# Tuning a minibinder against an MmcQ/YjbR family protein

The target is a bacterial MmcQ/YjbR family DNA-binding protein.

Target sequence: MKKNDLIEYIRTNYGSAPDYPWIKYPDYAVFRHRGNAKWFAIIMSVSADKIGAGDAEKVVDIVNVKAAPEMVGSLRLKDGIYPAYHMNKEHWVTIILDAEFSSEELKSLIDDSYRLTW

Starting binder: GPEHYAIFPSGSEDDPDMAILYNPRNGELLDYDKVDDIDEHMDFVKGVFTKEEIREVLAEMRRKYPRPSRLYRRLKELANQ

Here is the predicted structure of the unmutated complex.
């Protein structure tokens, strides 16, 4: 699932419009619960080397999501899932947003994060 | 902007090690020892936390970690600008 498709999916399915709190990174988006304002997804565009996904010349779109701490280790063994960028690596993971990462698995991980941040 | 998230004491079931920096919107602690890129992390912190919240974190870091780290010095710089 591509970045723009994910933004629309989250808006439609969770009623969450993106927030853009970073002036220096105007494309970085935060998605919050309407009731408690907690973050459940953060979309960024980063150099692939920053997360160990490739060379510095490649820019990748990513999403950070909260995961059960007992599942974080096993999730990071999957292709396209990495230690969380900028967020607590014990409670969050980074997922690549490309055409190859399963849309069904991505939606499941977003739903898990939404429930964990309820 | 930052909300009513404050410094949490160490020993939480969800985060047993004290993370010194908070995400003020979701209440999540950041692990300072696992910062990937300190320059980009300072930009991340500046976009999410007020200077007063950063000063509260610095006070807690000083109580918990008697030697100032590189992260501590960068946060102190940020809070005093």
């Amino acid at each position: 699932m591509k970045k723009n498709d994910l933004i629309e999916y989250i808006r439609t399915n969770y009623g969450s419009a993106p927030d853009y709190p970073w002036i220096k990174y105007p494309d970085y988006a935060v998605f919050r619960h309407r009731g408690n304002a907690k973050w459940f997804a953060i979309i960024m565009s980063v150099s692939a080397d920053k997360i160990g996904a490739g060379d510095a010349e490649k820019v990748v779109d990513i999403v950070n999501v909260k995961a059960a701490p007992e599942m974080v280790g096993s999730l990071r063994l999957k292709d396209g899932i990495y230690p969380a960028y900028h967020m607590n690596k014990e409670h969050w993971v980074t997922i690549i947003l490309d055409a190859e990462f399963s849309s069904e698995e991505l939606k499941s991980l977003i739903d898990d994060s939404y429930r964990l941040t309820w | 902007g930052p909300e009513h998230y404050a410094i949490f004491p160490s020993g939480s079931e969800d985060d047993p090690d004290m993370a010194i920096l908070y995400n003020p919107r979701n209440g999540e602690l950041l692990d300072y020892d696992k910062v990937d890129d300190i320059d980009e992390h300072m930009d991340f912190v500046k976009g999410v936390f007020t200077k007063e919240e950063i000063r509260e974190v610095l006070a807690e870091m000083r109580r918990k970690y008697p030697r100032p780290s590189r992260l501590y010095r960068r946060l102190k710089e940020l809070a005093n600008q």

Nothing here has been measured: all structures and outcomes are computed predictions.

## The binder's strands and first helix

The first variant puts glutamate in place of the binder's Asp14, in a loop, and arginine in place of Glu28, on strand 3. The starting design has no reliable placement on the target, so neither has known contacts. Our model suggests that the pair hinders recognition. The variant cannot be placed either, leaving the cause unclear.

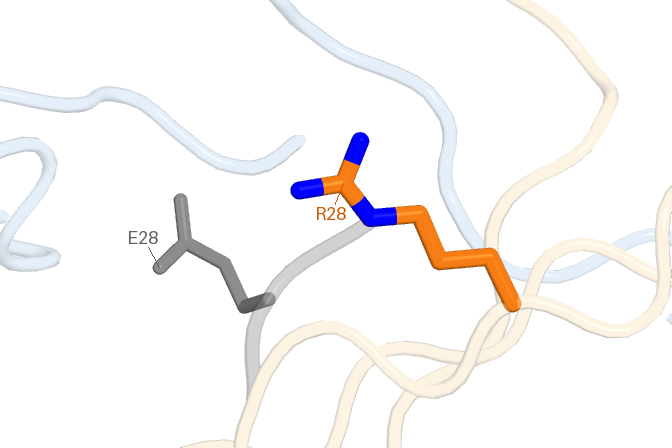
Arginine in place of Glu28, with the old binder overlaid on the new pose: old side chains are gray, new ones orange and target residues blue, though none is near enough to draw here. Dashes in these pictures mark polar contacts in a single prediction; the text follows the consensus of the predictions, so the two can differ.

Next come asparagine in place of His41 and glutamine in place of Asp43, both on the binder's helix 1. With these, predicted engagement is worse than for the starting design, our incumbent. There is still no dependable pose to explain why.

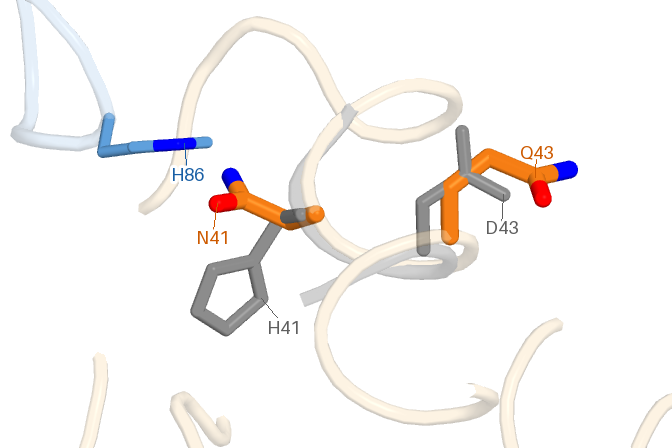
Asparagine in place of His41 and glutamine in place of Asp43 near target His86, with the old binder overlaid on the new pose.

Another variant has phenylalanine in place of Leu29, on strand 3, and aspartate in place of Val48, on helix 1. Introducing them is expected to lower binding. The binder's position remains uncertain.

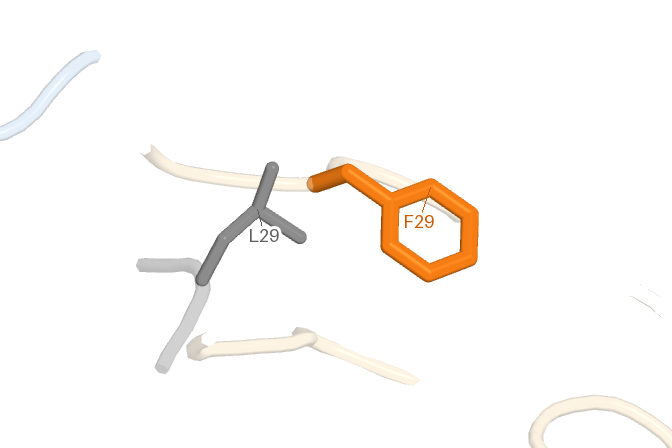
Phenylalanine in place of Leu29, with the old binder overlaid on the new pose and no target residue in range.

Helix 1 then takes valine in place of His41 and alanine in place of Phe44. The predicted change in binding is a decrease, again without trustworthy contacts to interpret.

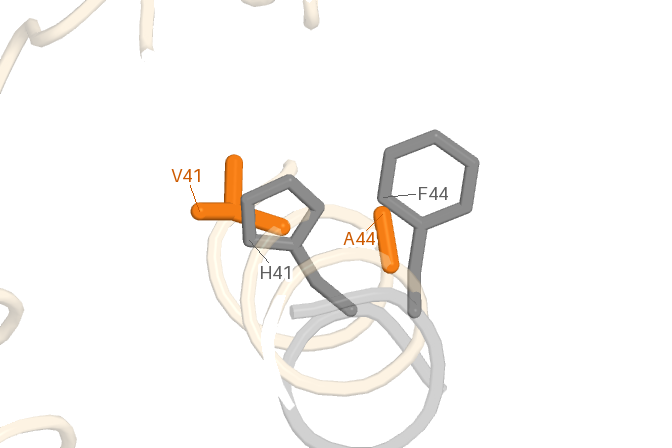
Valine in place of His41 and alanine in place of Phe44, with the old binder overlaid on the new pose and no target residue nearby.

Now arginine goes in place of Ala6, on strand 1, and glutamate in place of Leu29. Our model suggests that this greatly enhances recognition, and the variant becomes the incumbent. A defined pose appears, with Glu29 lying against target Asn88 and hydrogen bonding to it through both backbone and side chain. Arg6 only grazes that residue. Glu29 looks the likelier contributor, but the mutations are not tested separately.

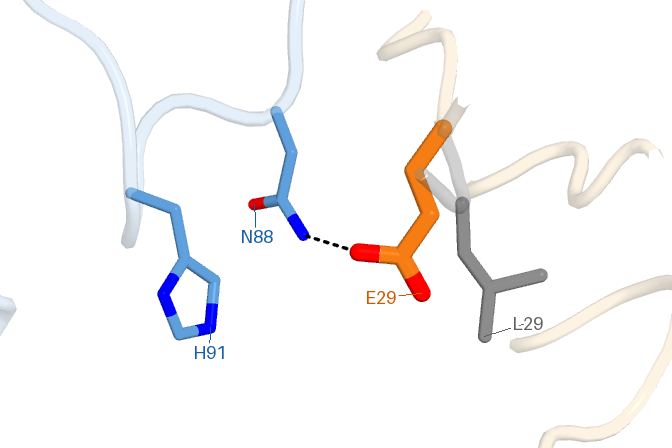
Glutamate in place of Leu29, with target Asn88 and His91.

## Around the target's lysines

The binder next receives arginine in place of Met18, a strand 2 residue with no lasting target contact, and histidine in place of Asp37, a loop residue salt-bridged to target Lys50. With both present, predicted engagement is far better, and both carry forward. His37 rests against Lys50 and hydrogen bonds to it, Arg18 skims target Asn88, Lys89 and Glu90, and binder Glu40 loses a hydrogen bond to target Tyr85. These contacts do not readily explain so large a gain.

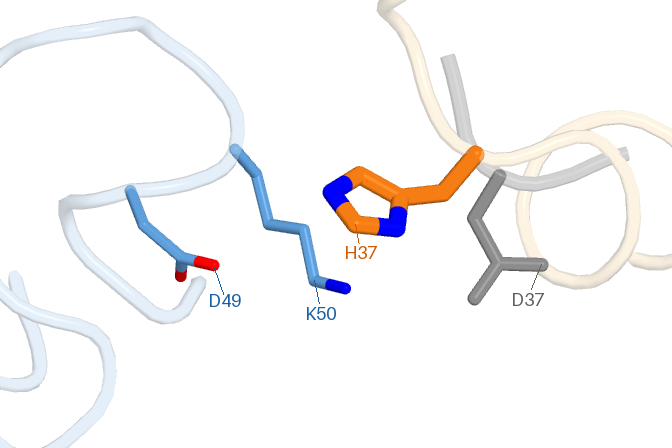
Histidine in place of Asp37, with target Asp49 and Lys50.

Histidine goes in place of Ile20, which leans on target Asn88 from strand 2, and glutamine in place of Asp43, which salt-bridges target Lys24 and hydrogen bonds to target Tyr25. Introducing them is predicted to lower binding. His20 makes only glancing contact, while Gln43 keeps its neighbors but loses those bonds. A neutral amide cannot pair charges with lysine, which may explain part of the loss.

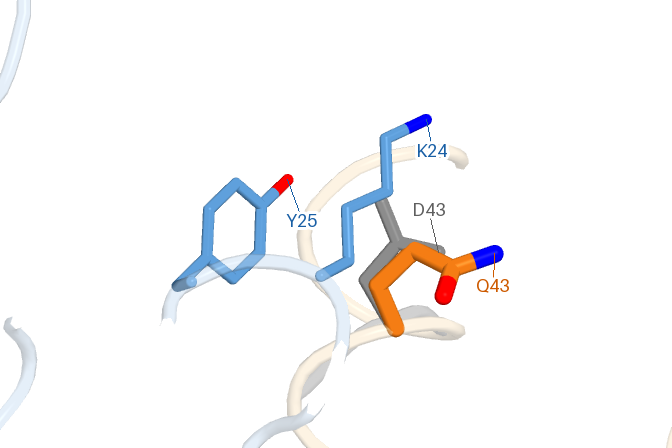
Glutamine in place of Asp43, with target Lys24 and Tyr25.

The next variant has valine in place of Glu28, which contacts target Trp39 and Met87 and hydrogen bonds to the Trp39 backbone, and glutamate in place of Asp36, a loop residue salt-bridged to target Lys89. The computed change in binding is an increase, making this the incumbent. Glu36 keeps the bridge, and Val28 keeps the packing, plausibly suiting those greasy neighbors better than a charge does. Binder Pro24 and Asn26 gain backbone hydrogen bonds to target Lys38 and Trp39, respectively, although strand 3 loses some packing elsewhere.

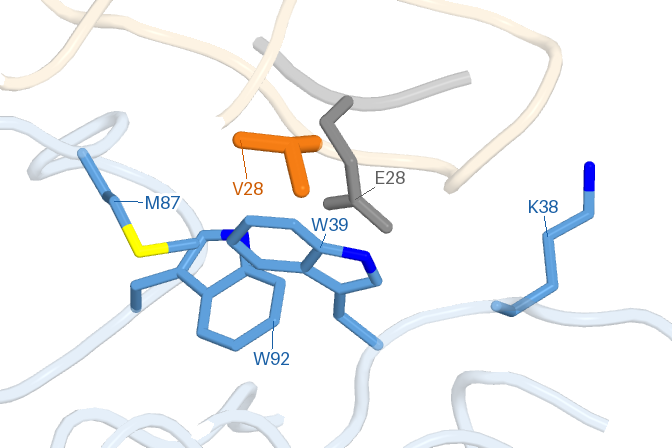
Valine in place of Glu28, with target Lys38, Trp39, Met87 and Trp92.

## Where strand 3 and helix 1 meet the target's loops

Glycine goes in place of the lightly touching Arg18, and histidine in place of Glu29, which now hydrogen bonds to target Asn88 and His91. Our model suggests that these hinder recognition. Gly18 has no persistent contact, and His29 retains backbone pairing and packing without the side-chain hydrogen bonds. Those bonds may be what glutamate adds here.

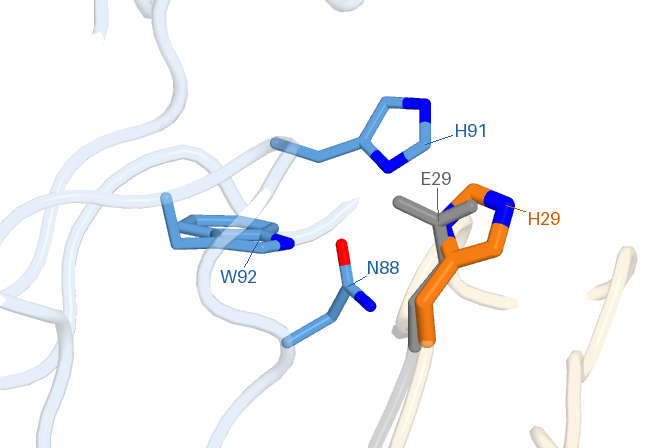
Histidine in place of Glu29, with target Asn88, His91 and Trp92.

On helix 1, glutamine goes in place of Glu40, which salt-bridges target Lys50, and asparagine in place of Phe44, which nestles among target Trp22, Met44, His86 and Met87. With these, modelled engagement is far worse than the incumbent's. Gln40 loses regular contact, and Asn44 packs only against His86, with a new hydrogen bond to it. The missing charge pair and the missing nonpolar surface could both matter.

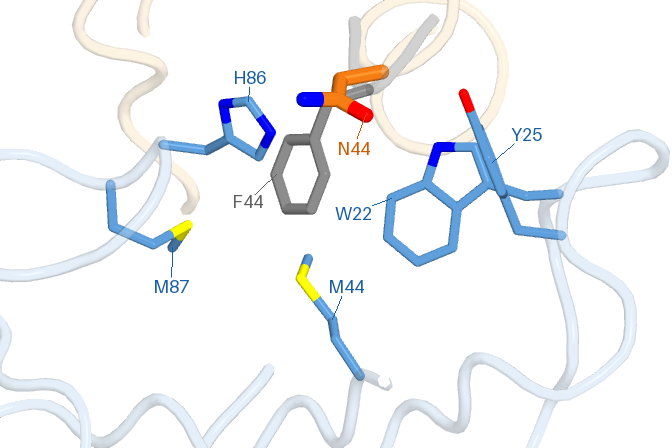
Asparagine in place of Phe44, with target Trp22, Tyr25, Met44, His86 and Met87.

Another variant puts isoleucine in place of the salt-bridging Glu40 and tryptophan in place of Gly47, a helix 1 residue that just brushes target Pro21, Trp22 and Trp39. Introducing them is expected to lower binding sharply. Trp47 presses against those residues and target Val30, but Ile40 finds no partner and binder Phe44 loses its backbone hydrogen bond to target Trp22. The bulky ring may unsettle the helix, or simply fail to offset the lost bridge.

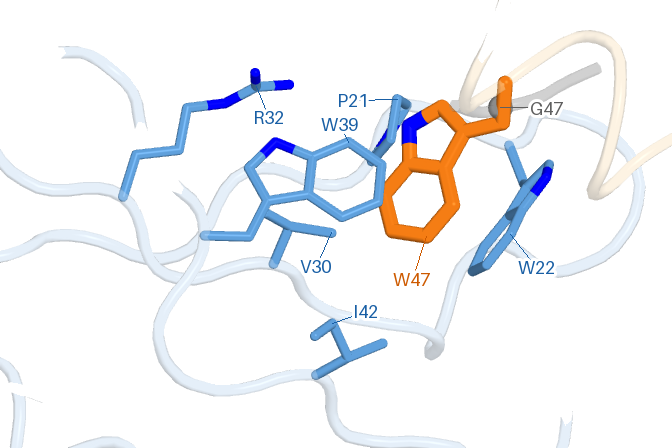
Tryptophan in place of Gly47, with target residues including Pro21, Trp22, Val30 and Trp39.

On strand 3, glutamate goes in place of Gly27, which lightly touches target Lys38 and Trp92, and glutamine in place of Glu29, the partner of target Asn88 and His91. The predicted change in binding is a large decrease. The pose shifts: Glu27 takes over backbone pairing with Asn88 and salt-bridges target Lys66, while Gln29 pairs with target His86. The strand seems to slip out of register, sacrificing the backbone bonds of binder Pro24 and Asn26.

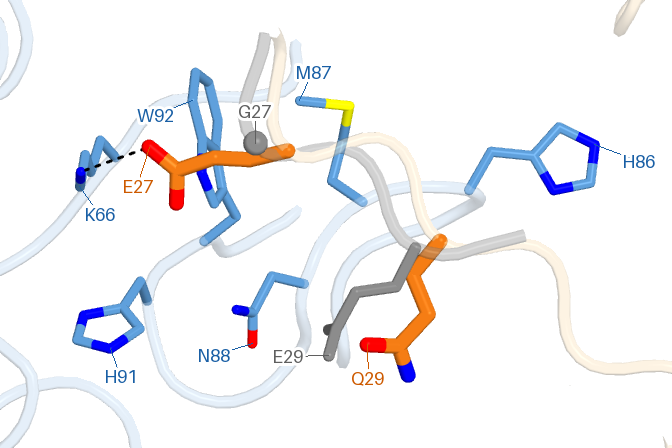
Glutamate in place of Gly27 and glutamine in place of Glu29 near target Lys66, His86, Asn88 and Trp92, with the old binder overlaid on the new pose.

Next are glutamate in place of Arg25, a loop residue close to the similarly charged target Arg32, and isoleucine in place of the hydrogen-bonding Glu29. Our model suggests that they strongly hinder recognition. Glu25 removes the close like charges but forms no salt bridge. Ile29 keeps backbone pairing without side-chain hydrogen bonds, and binder His41 lets go of target His86. These losses probably outweigh any relief from repulsion.

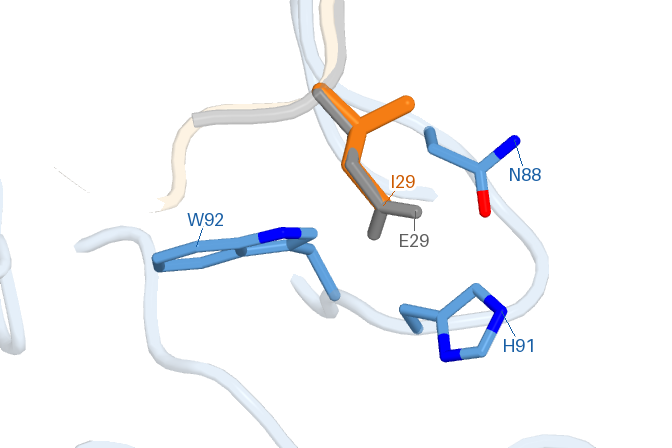
Isoleucine in place of Glu29, with target Asn88, His91 and Trp92.

Tyrosine in place of Glu29, beside target Asn88 and His91, comes with histidine in place of Phe44, whose neighbors include target Met44 and Met87. With these rings, predicted engagement is far worse than the incumbent's. Tyr29 loses His91 and the side-chain bond to Asn88. His44 leaves the methionines, lying against target Tyr25, Tyr85 and His86. A polar ring may be a poor substitute for phenylalanine, though either mutation could be responsible.

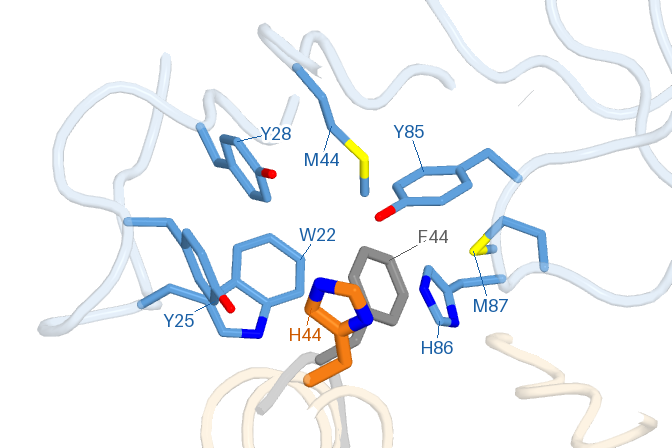
Histidine in place of Phe44, with target residues including Tyr25, Met44, Tyr85 and His86.

Helix 1 now takes aspartate in place of Glu40, the partner of target Lys50, and glutamine in place of the well-packed Phe44. Introducing them is predicted to lower binding greatly. Asp40 keeps the charge but loses the bridge, perhaps because it is too short. Gln44, like asparagine earlier, hydrogen bonds to target His86 while giving up packing against target Trp22, Met44 and Met87.

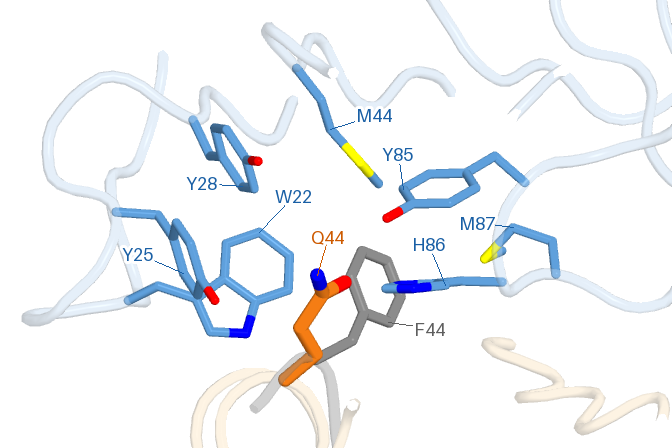
Glutamine in place of Phe44, with target residues including Trp22, Met44, His86 and Met87.

Arginine goes in place of both Glu36, which salt-bridges target Lys89, and Phe44, in its largely nonpolar niche. The computed change in binding is a decrease. Arg36 sets a positive charge beside Lys89, and Arg44 still lies against target Trp22 and His86 but misses the methionines. Binder Arg6 gains a salt bridge to target Glu90, which may cushion the loss.

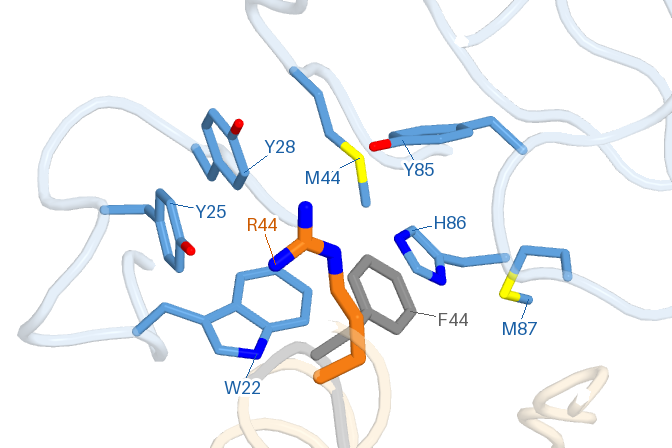
Arginine in place of Phe44, with target residues including Trp22, Met44, His86 and Met87.

Strand 3 receives phenylalanine in place of Glu29, the partner of target Asn88 and His91, and glutamine in place of Asp31, which runs along target His86 through Lys89. Our model suggests that the pair hinders recognition. Backbone pairing survives, and Gln31 adds a hydrogen bond to Asn88. However, Phe29 makes no side-chain hydrogen bonds, and binder positions 31 and 44 both come off target Met87. Either loss could contribute.

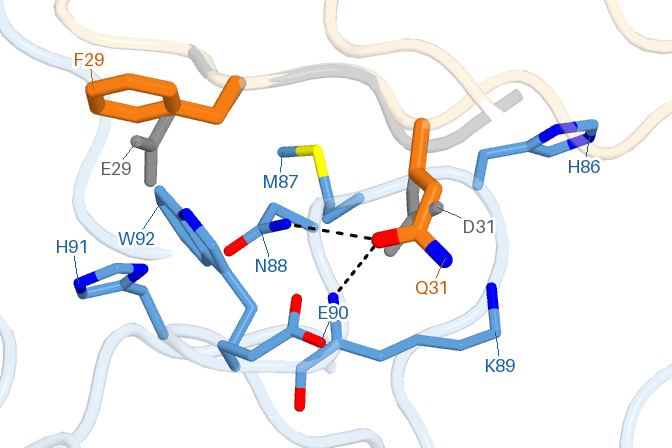
Phenylalanine in place of Glu29 and glutamine in place of Asp31, with target His86 through Trp92.

Methionine goes in place of Val28, which sits against target Trp39 and Met87, and aspartate in place of His37, which rests on target Lys50. With these, the target is predicted to be engaged about as well as by the incumbent, which stays. Met28 additionally reaches target Ile42 and Trp92, and Asp37 restores its salt bridge. The gains may be offset nearby, where binder Asp31 loses packing and Glu29 trades its side-chain bond to target Asn88 for one to Trp92.

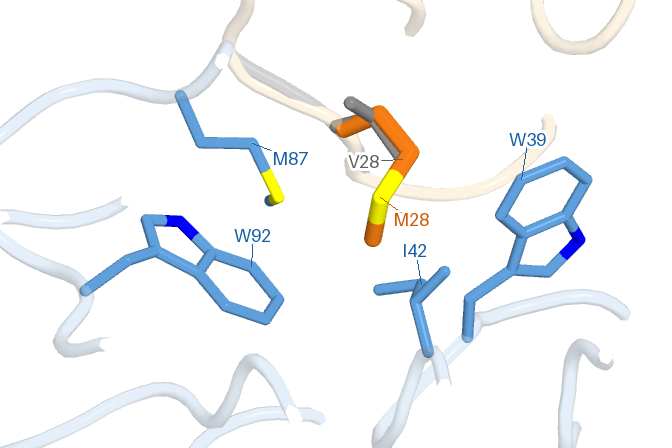
Methionine in place of Val28, with target Trp39, Ile42, Met87 and Trp92.

On helix 1, tyrosine goes in place of Glu40, salt-bridged to target Lys50, and phenylalanine in place of His41, which touches and hydrogen bonds to target His86. Introducing them is expected to lower binding steeply. The binder can no longer be placed reliably, so blaming lost polar bonds or added bulk would be a guess.

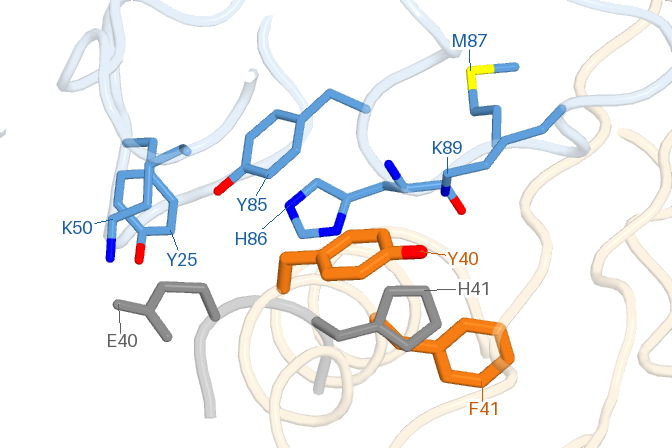
Tyrosine in place of Glu40 and phenylalanine in place of His41, overlaid on the earlier design's pose near target Lys50, Tyr85 and His86.

## The whole interface

The best design is the incumbent that gained Val28 and Glu36 on top of Arg6, Glu29, Arg18 and His37. It is predicted to bind far better than the start, with a confidently modelled interface.

Final binder: GPEHYRIFPSGSEDDPDRAILYNPRNGVELDYDKVEHIDEHMDFVKGVFTKEEIREVLAEMRRKYPRPSRLYRRLKELANQ

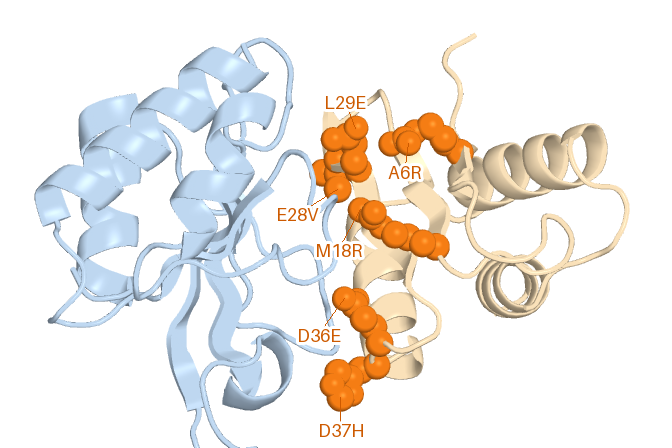
The final complex, with the target pale blue, the binder pale orange and side chains that differ from the start as orange spheres.

The predictions favor a binder whose strand 3 pairs with the target's His86 to Lys89 loop through the backbones of positions 29 and 31, while binder Pro24 and Asn26 hold target Lys38 and Trp39. Glutamate is preferred at position 29, where it hydrogen bonds to target Asn88 and His91. Position 28 suits a nonpolar side chain, valine or methionine, against target Trp39 and Met87.

On helix 1, they favor phenylalanine at position 44, among target Trp22, Met44, His86 and Met87, with binder His41 hydrogen bonding to target His86. Around this center, acids meet lysines: binder Glu36, Glu40 and Asp43 pair with target Lys89, Lys50 and Lys24, respectively. Position 37 appears to accept histidine or aspartate.

Because mutations come in pairs, each single-position preference is an inference. With that caution, the predictions argue against polar or charged replacements for binder Phe44, shortening Glu40, removing or reversing the lysine-facing charges, and changes to strand 3 that shift its register or strip position 29 of its side-chain hydrogen bonds.